Researcher: I have an antibody Fv designed against a HIT domain-containing protein from Alphaproteobacteria.

Starting design: VH: QVQLQESGPGLVKPSQTLSLTCSFSGFSLTTLGVYVGWIRQPSGKGLEWLAHIFGNDFKSYNPSLKSRLTISKDTSKNQVSLKITSVTAADTAVYFCAHLRIKRKEQTYWGQGTLVTVSS VL: DIQMTQSTSSLSASVGDRVTITCRASQSIKMNLNWYQQKPGKAVKLLIYYAFSLQSGVPSRFSGSGSGTDYTLTISSLQQEDFATYFCQQHSGFTFTFGQGTKLEIK

Target: MPTPTPAYDPNNVFAKILRGEIPAERVCDSKHSFAFYDISPLAPIHVLVIPRGAYTDLHDFLSRASDEEILDFWKLVDKISAEQSLIPSGFRLVSNLGPDGGQEVPHFHVHLLGGRPLGPVLPSNR

Predicted complex (target, then binder):
């Protein structure tokens, strides 16, 4: 039986960053989206891209955000990948949803990872 | 050029409050992602992080010392201050302040340190 | 609270030797680890950030490696000026924890 998406919690860390309550170093922003450096990076380039609107995950974002918000978000991701010189070398986008996806912050976000070889999508048994 | 200089009392008696000031130049705490931290080093021992402060007044403290620490800033003077209450001989150390940034690629800068001795 | 352990407090080595210094975290720090060099009477110097990235101006004989809880600093061919104390530091989130330091003495 699927569990309903929980109501958005405005006290999550990304909501606090958007309000300026927790420091973040801005990479770039747009009318509907904000991007900043991860405080605990997993790659030499690790940027988080979030909508300014209160969406809990990718499903919530795609289900409730306007077409303008959705377009703005992905255009910002592309702009950052170009500005970080990731187009020639490559990069990975990750968005986690729910417990099996390992989502830790209930505000929709995409990890932009690059600046080194990133290996397989999942760790191998070696 | 980024520069930081610590100043303090040199000698403090047990049970008193230790007050330290970090004066800096070459950067501003109004720059997003920039912060100042305090680290200490007892003679012949390792380094111990004490506290950080950001320009928006966000603060972080070493959990084992949190009840005794207060960090503050004066952005107009380019100064950060640290107070440690109820000092003992264990607080005798060289105290450093440092320029830090969330963006990891920038170089960190440390002051030369100031010695504080707690002696009865 | 994340504890950082440098199990070796001092090492002796000769110029030209390969030296490794190890650091262990009490839990995974996901490569959020710096290496510092401290010489007597000198400012503390950042050598390596993000576990393996060489800071600008640091000689290429220095390198870092590791992941999860276990990290190493390597000096591939020790030079006379490398006499110093080396310590690791985790920076996961908004807190720092330092290792106890490893003093490197050159014979």
């Amino acid at each position: 039986m699927p569990t309903p998406t929980p109501a958005y919690d405005p006290n999550n860390v990304f909501a606090k960053i958007l309000r300026g309550e927790i420091p973040a170093e801005r990479v770039c922003d747009s009318k509907h989206s904000f991007a900043f450096y991860d405080i605990s990076p997993l790659a030499p380039i690790h940027v988080l891209v979030i909508p300014r609107g209160a969406y809990t995950d990718l499903h919530d974002f795609l289900s409730r955000a306007s077409d303008e918000e959705i377009l703005d978000f992905w255009k910002l991701v592309d702009k950052i990948s170009a500005e970080q010189s990731l187009i020639p070398s490559g990069f990975r986008l990750v968005s986690n949803l729910g417990p099996d996806g390992g989502q830790e912050v209930p505000h929709f976000h995409v990890h932009l990872l690059g600046g080194r070889p990133l290996g397989p999508v999942l760790p191998s048994n070696r | 050029q980024v520069q930081l200089q610590e100043s303090g009392p040199g000698l403090v008696k047990p049970s008193q409050t230790l007050s330290l000031t970090c004066s800096f130049s070459g950067f501003s705490l109004t720059t997003l992602g920039v912060y100042v931290g305090w680290i200490r080093q007892p003679s012949g021992k390792g380094l111990e992080w004490l506290a950080h402060i950001f320009g928006n007044d966000f603060k972080s403290y070493n959990p084992s010392l949190k009840s005794r620490l207060t960090i503050s800033k004066d952005t107009s003077k380019n100064q950060v201050s640290l107070k440690i209450t109820s000092v003992t001989a264990a607080d005798t150390a060289v105290y450093f302040c440092a320029h830090l940034r969330i963006k990891r690629k920038e170089q960190t800068y440390w002051g030369q340190g100031t010695l504080v001795t707690v002696s009865s | 609270d994340i504890q950082m352990t440098q199990s070796t407090s001092s090492l002796s080595a000769s110029v030209g030797d390969r030296v490794t210094i190890t650091c262990r975290a009490s839990q995974s720090i996901k490569m959020n680890l710096n290496w510092y060099q401290q010489k007597p009477g000198k400012a503390v110097k950042l050598l390596i950030y993000y576990a393996f990235s060489l800071q600008s101006g640091v000689p290429s004989r220095f390198s870092g490696s590791g992941s999860g809880t276990d990290y190493t600093l390597t000096i591939s061919s020790l030079q006379q000026e490398d006499f110093a104390t080396y310590f690791c530091q985790q920076h996961s989130g908004f807190t720092f924890t330092f290792g106890q330091g490893t003093k490197l003495e050159i014979k």

How does it sit?

Modeller: The complexes are models, and every outcome is a prediction drawn from them, not a measurement. Binder residues carry VH or VL, numbered sequentially along each chain rather than by an antibody scheme.

VH covers the target loop from Gly20 to Glu25, with VH Phe54 against Pro23 and VH Arg101 forming a salt bridge to Glu25. VL lies mainly along target Ile39 to Pro44 and reaches Arg116.

Researcher: What does VH L32D do in the first trial?

Modeller: The leucine, in CDR-H1, only grazes target Ala24 and Glu25. Replacing it brings a large predicted gain and sets the baseline, the best design so far. The aspartate forms a salt bridge with target Arg26, so a polar side chain probably suits this charged patch better than an underused hydrophobic one.

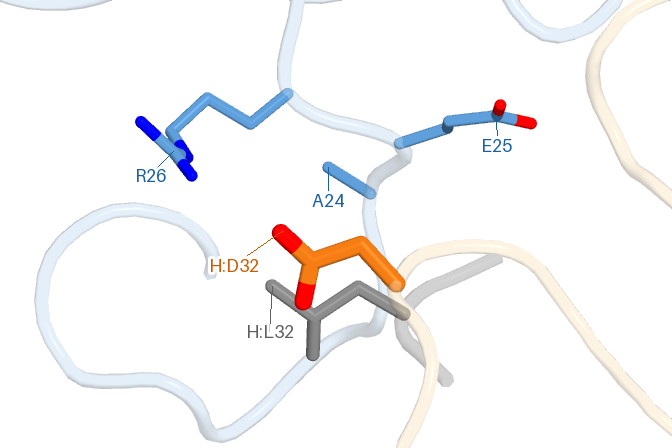
VH L32D beside target Ala24, Glu25 and Arg26, with the old side chain gray, the new one orange and target residues blue. Only one of the repeated predictions is pictured each time, with dashes for its possible hydrogen bonds; the description keeps to bonds found in a majority of the models.

Researcher: And VH D32N + VL H91R?

Modeller: The aspartate holds that salt bridge, while VL His91 brushes target Ile39 and Ser40. Predicted binding is stronger, and both edits join the baseline. VH Asn32 rests against target Glu25 and Arg26 and hydrogen-bonds to the Arg26 backbone; VL Arg91 just skims Ile39. A neutral amide may sit more comfortably beside acidic Glu25, but neither edit is isolated.

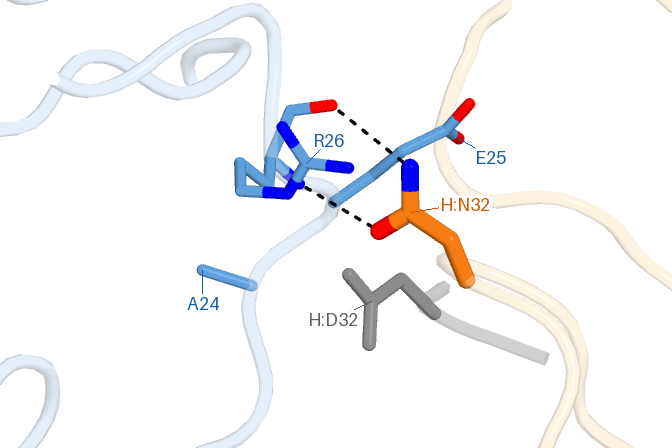
VH D32N with target Ala24, Glu25 and Arg26.

Researcher: What about VH R101H + VL F94L?

Modeller: VH Arg101 lies against target Glu25 and pairs with its charge. VL Phe94 covers target Ile22, Pro23 and Ile39. The variant is far inferior by the score, so the baseline stands. It cannot be placed reliably on the target, though weakening both a charge pair and a hydrophobic patch is a plausible cause.

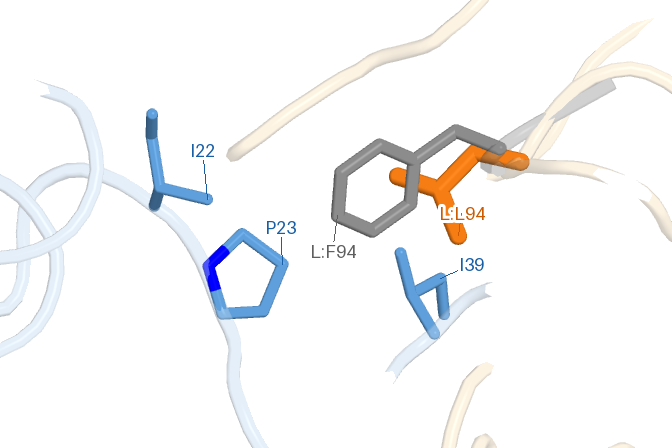
VL F94L laid onto the baseline pose, with target Ile22, Pro23 and Ile39.

Researcher: How does VH N32D + VH K103R fare?

Modeller: VH Asn32 bonds to the target Arg26 backbone. VH Lys103 touches target Tyr37 and bonds through its own backbone to Glu25. The pair is a predicted loss and is dropped. The aspartate trades the asparagine's contacts for the Arg26 salt bridge. The arginine adds packing and a salt bridge at Glu25, while VH Arg101 loses its packing there. The extra charge pairs apparently fail to repay what is lost.

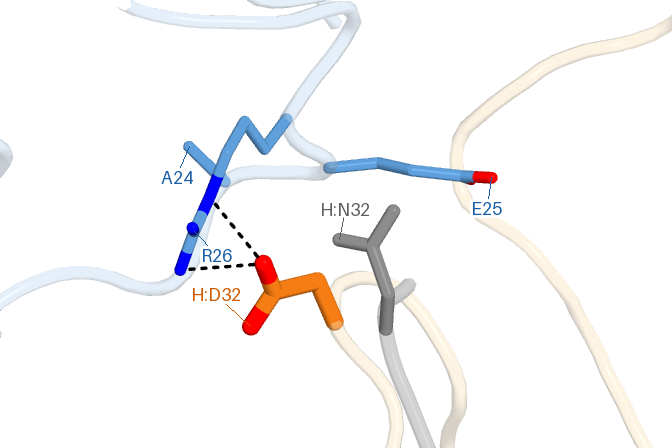
VH N32D near target Ala24, Glu25 and Arg26.

Researcher: What happens with VH N56Y + VL G93D?

Modeller: VH Asn56 hydrogen-bonds to the backbone of target Gly20, and the VL Gly93 backbone bonds to target Ser40. Predicted binding is much weaker, and neither edit stays. No dependable pose emerges. Larger side chains might disrupt either close polar contact.

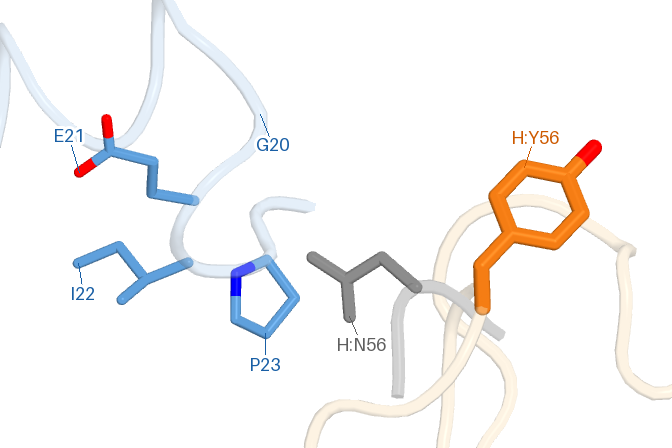
VH N56Y with target Gly20 through Pro23.

Researcher: And VH R101H + VL Y50V?

Modeller: VH Arg101 pairs with target Glu25. VL Tyr50 stretches along target Pro41 to Pro44, bonding to the backbones of Leu42 and Ala43. The combination is predicted to be very harmful and is discarded. Its placement is uncertain, but valine lacks tyrosine's ring and hydroxyl, and the shorter, mostly neutral histidine probably replaces arginine poorly.

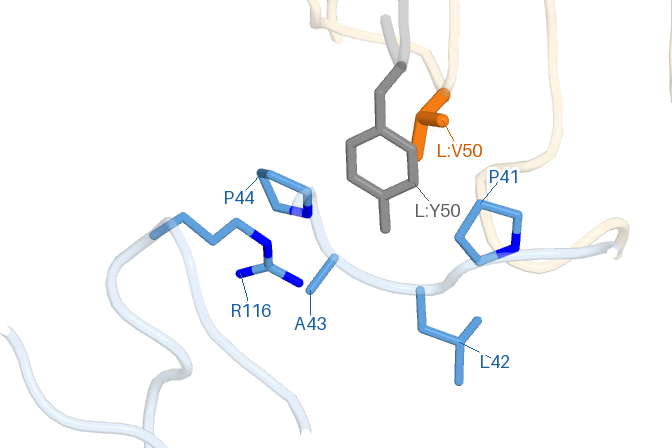
VL Y50V with target Pro41 through Pro44 and Arg116.

Researcher: What comes of VH N56V + VH I102G?

Modeller: The asparagine bonds to target Gly20, and VH Ile102 nestles against target Ala24, Glu25 and Ile39. This is a large predicted loss, leaving the baseline unchanged. There is no trustworthy pose to inspect. Valine cannot make a side-chain hydrogen bond and glycine removes the isoleucine's bulk, so either could contribute.

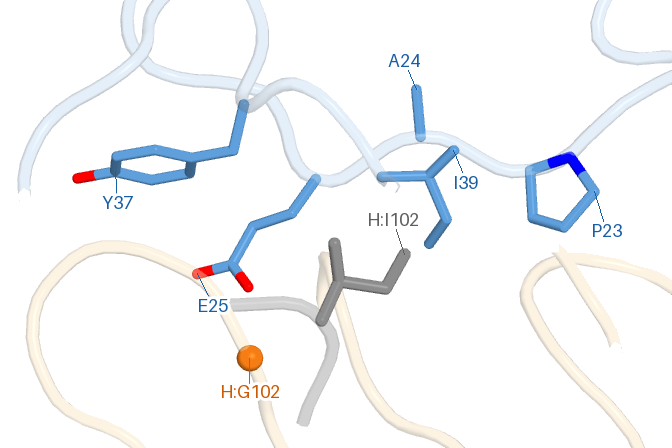
VH I102G laid onto the baseline pose, with target residues including Ala24, Glu25 and Ile39.

Researcher: How about VH R104L + VL F52D?

Modeller: VH Arg104 bonds to the target Ile39 backbone and touches Pro41. VL Phe52 leans on target Pro44 and Arg116. The variant is superior by the score and becomes the baseline. The leucine meets Pro41 and Pro44, and the aspartate forms a salt bridge with Arg116, although VH Arg101 loses its packing against Glu25. Both matches make chemical sense, nonpolar against proline rings and acid against base, but their shares cannot be separated.

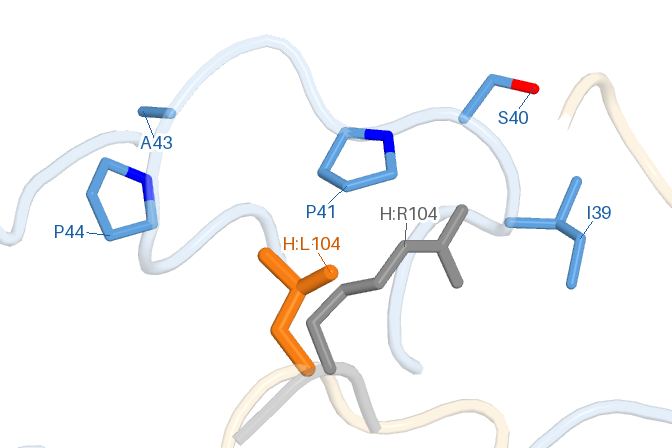
VH R104L with target Ile39, Ser40, Pro41, Ala43 and Pro44.

Researcher: What does VH I102L do alone?

Modeller: The isoleucine contacts target Ala24, Glu25 and Ile39. The edit is predicted to be harmless, with no clear gain, so the baseline keeps isoleucine. Leucine still touches Ala24 and Ile39 and makes a backbone hydrogen bond to Glu25, while VH Lys103 picks up packing against Glu25. Similar hydrophobic bulk seems sufficient.

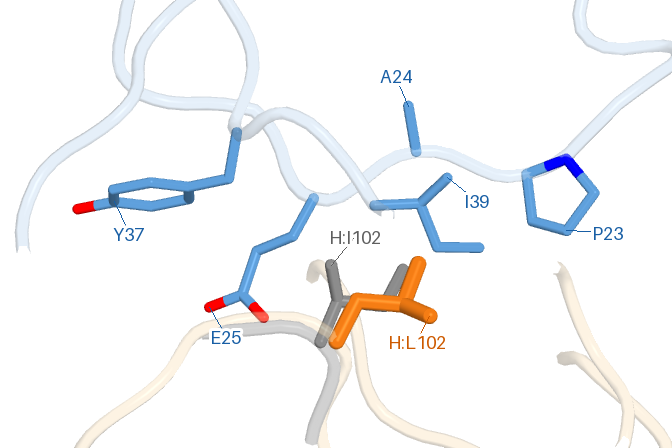
VH I102L among target Pro23, Ala24, Glu25, Tyr37 and Ile39.

Researcher: And VH G33N + VH N56I?

Modeller: VH Gly33 scarcely reaches target Glu25, while VH Asn56 has its bond to Gly20. Predicted binding is far weaker, and both edits are left behind. The isoleucine finds no lasting contact, and VH Asn33 only brushes Ala24 and Glu25. Some packing appears elsewhere, but VH Asn32 loses its hold on Glu25 and Arg26. Losing hydrogen bonds at both ends of this target loop may explain the result.

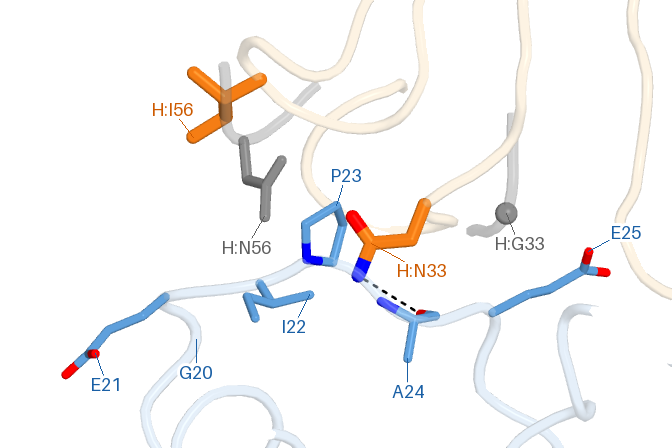
VH G33N + VH N56I along target Gly20 through Glu25.

Researcher: What about VH F58L?

Modeller: This CDR-H2 ring rests on target Ile22 and Pro23. The edit gives a large predicted loss and is not kept. Leucine reaches only Pro23, and VL Phe94 also loses Ile22. The two rings probably support each other over this hydrophobic patch.

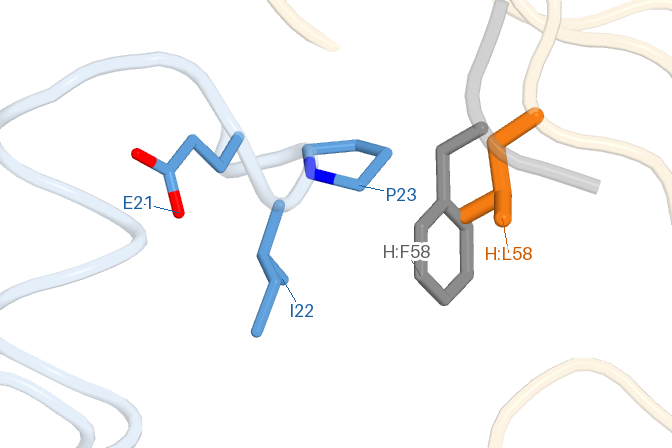
VH F58L beside target Glu21, Ile22 and Pro23.

Researcher: How does VH N56L fare by itself?

Modeller: It replaces the amide bonded to the target Gly20 backbone. The variant is far inferior by the score, so asparagine stays. Leucine makes no stable contact. Packing shifts elsewhere, with some gains, but the losses include VH Phe58 on Ile22 and VH Ile102 on Ala24. This trial isolates the position and suggests that its hydrogen bond helps seat the neighbouring residues.

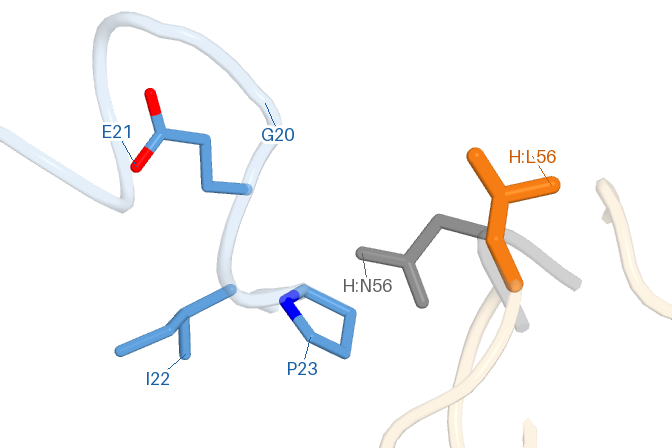
VH N56L with target Gly20 through Pro23.

Researcher: What happens with VL S53W + VL F94I?

Modeller: VL Ser53 has no consistent target partner, while VL Phe94 spans target Ile22, Pro23 and Ile39. The pair is predicted to be very harmful, and the baseline holds. Tryptophan reaches target Pro44 and Gly115, but the new isoleucine keeps only Ile39, which VH Ile102 stops touching. Added contact at the edge apparently cannot offset a loosened centre.

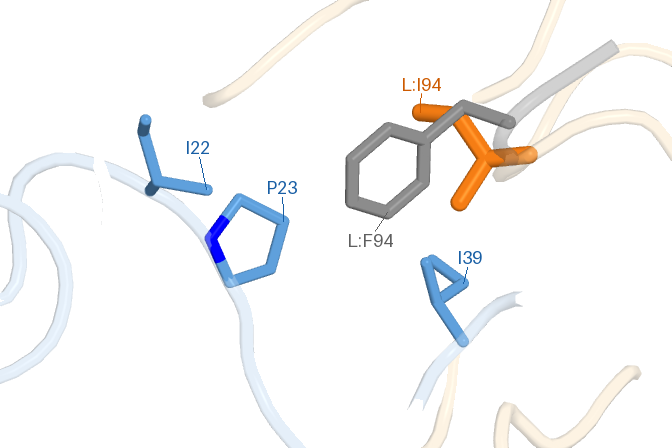
VL F94I with target Ile22, Pro23 and Ile39.

Researcher: And VH I102R + VL G93F?

Modeller: VH Ile102 sits against target Ala24, Glu25 and Ile39, and the VL Gly93 backbone bonds to Ser40. Predicted binding is much weaker, so neither edit is adopted. The pose is too uncertain to read contacts from. A charge in a partly nonpolar site, or a ring in place of glycine, could be hard to accommodate.

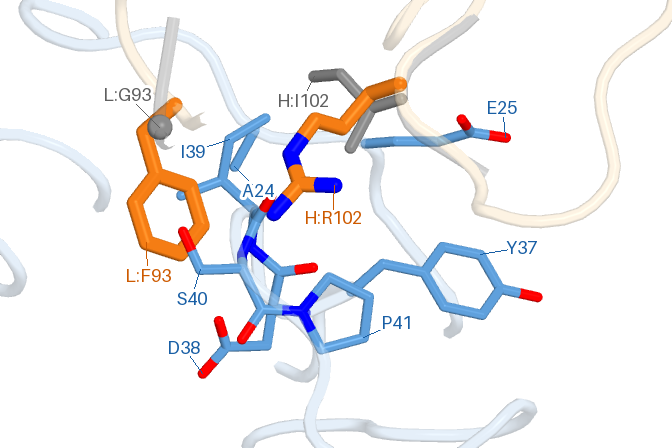
VH I102R + VL G93F laid onto the baseline pose, with target Ala24, Glu25 and Tyr37 through Pro41.

Researcher: What does VH N32D + VH N56V give?

Modeller: These asparagines bond to the target backbone at Arg26 and Gly20, respectively. The result is a large predicted loss, and the baseline is retained. Neither replacement keeps a steady contact, so the aspartate lacks even its earlier salt bridge. VH Phe58 and VL Phe94 both lose target Ile22. The resemblance to VH N56L suggests a role for the missing Gly20 bond, though both edits may matter.

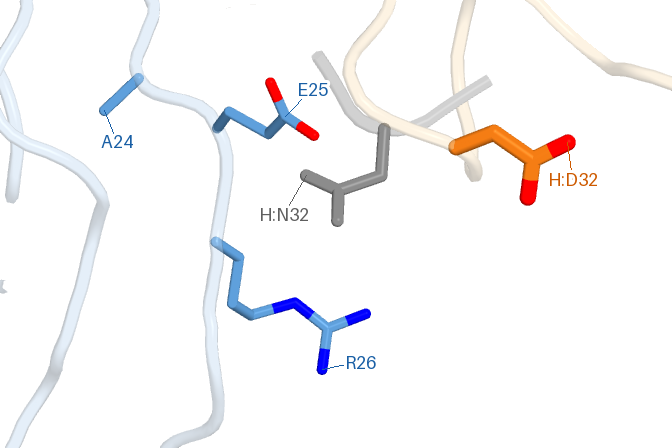
VH N32D beside target Ala24, Glu25 and Arg26.

Researcher: Which design is best overall?

Modeller: The one carrying VH L32N + VH R104L + VL F52D + VL H91R relative to the start. Its predicted binding is far stronger than the starting design's, and its interface is modelled with confidence.

Its sequence: VH: QVQLQESGPGLVKPSQTLSLTCSFSGFSLTTNGVYVGWIRQPSGKGLEWLAHIFGNDFKSYNPSLKSRLTISKDTSKNQVSLKITSVTAADTAVYFCAHLRIKLKEQTYWGQGTLVTVSS VL: DIQMTQSTSSLSASVGDRVTITCRASQSIKMNLNWYQQKPGKAVKLLIYYADSLQSGVPSRFSGSGSGTDYTLTISSLQQEDFATYFCQQRSGFTFTFGQGTKLEIK

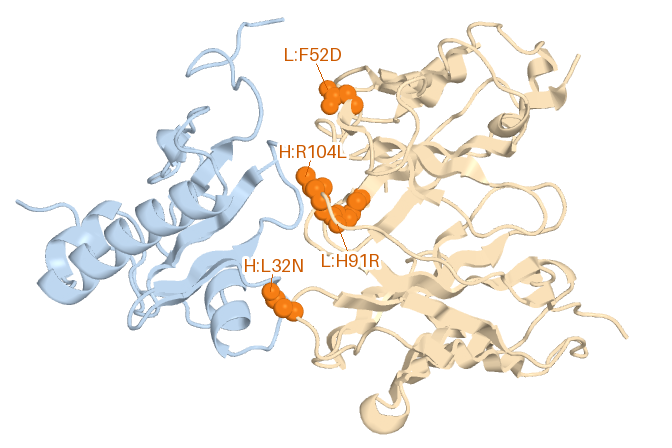
The whole final complex, with the target pale blue, the binder pale orange and side chains that differ from the start as orange spheres.

Researcher: What does this target want from a binder?

Modeller: The predictions favor asparagines at VH 32 and VH 56, bonding to the target backbone at Arg26 and Gly20. They favor phenylalanines at VH 58 and VL 94 over target Ile22 and Pro23, and isoleucine or leucine at VH 102 against Ala24 and Ile39.

Other preferences rest on paired edits and are less certain: VL Tyr50 and VH Leu104 along target Pro41 to Pro44, VL Gly93 beside Ser40, and complementary charges from VH Arg101 to Glu25 and VL Asp52 to Arg116. VL Arg91 is carried along without a clear role in the contacts.

The predictions argue against hydrophobic replacements at VH 56, shrinking the central aromatic rings, and giving up established contacts for extra salt bridges or bulk at the edge.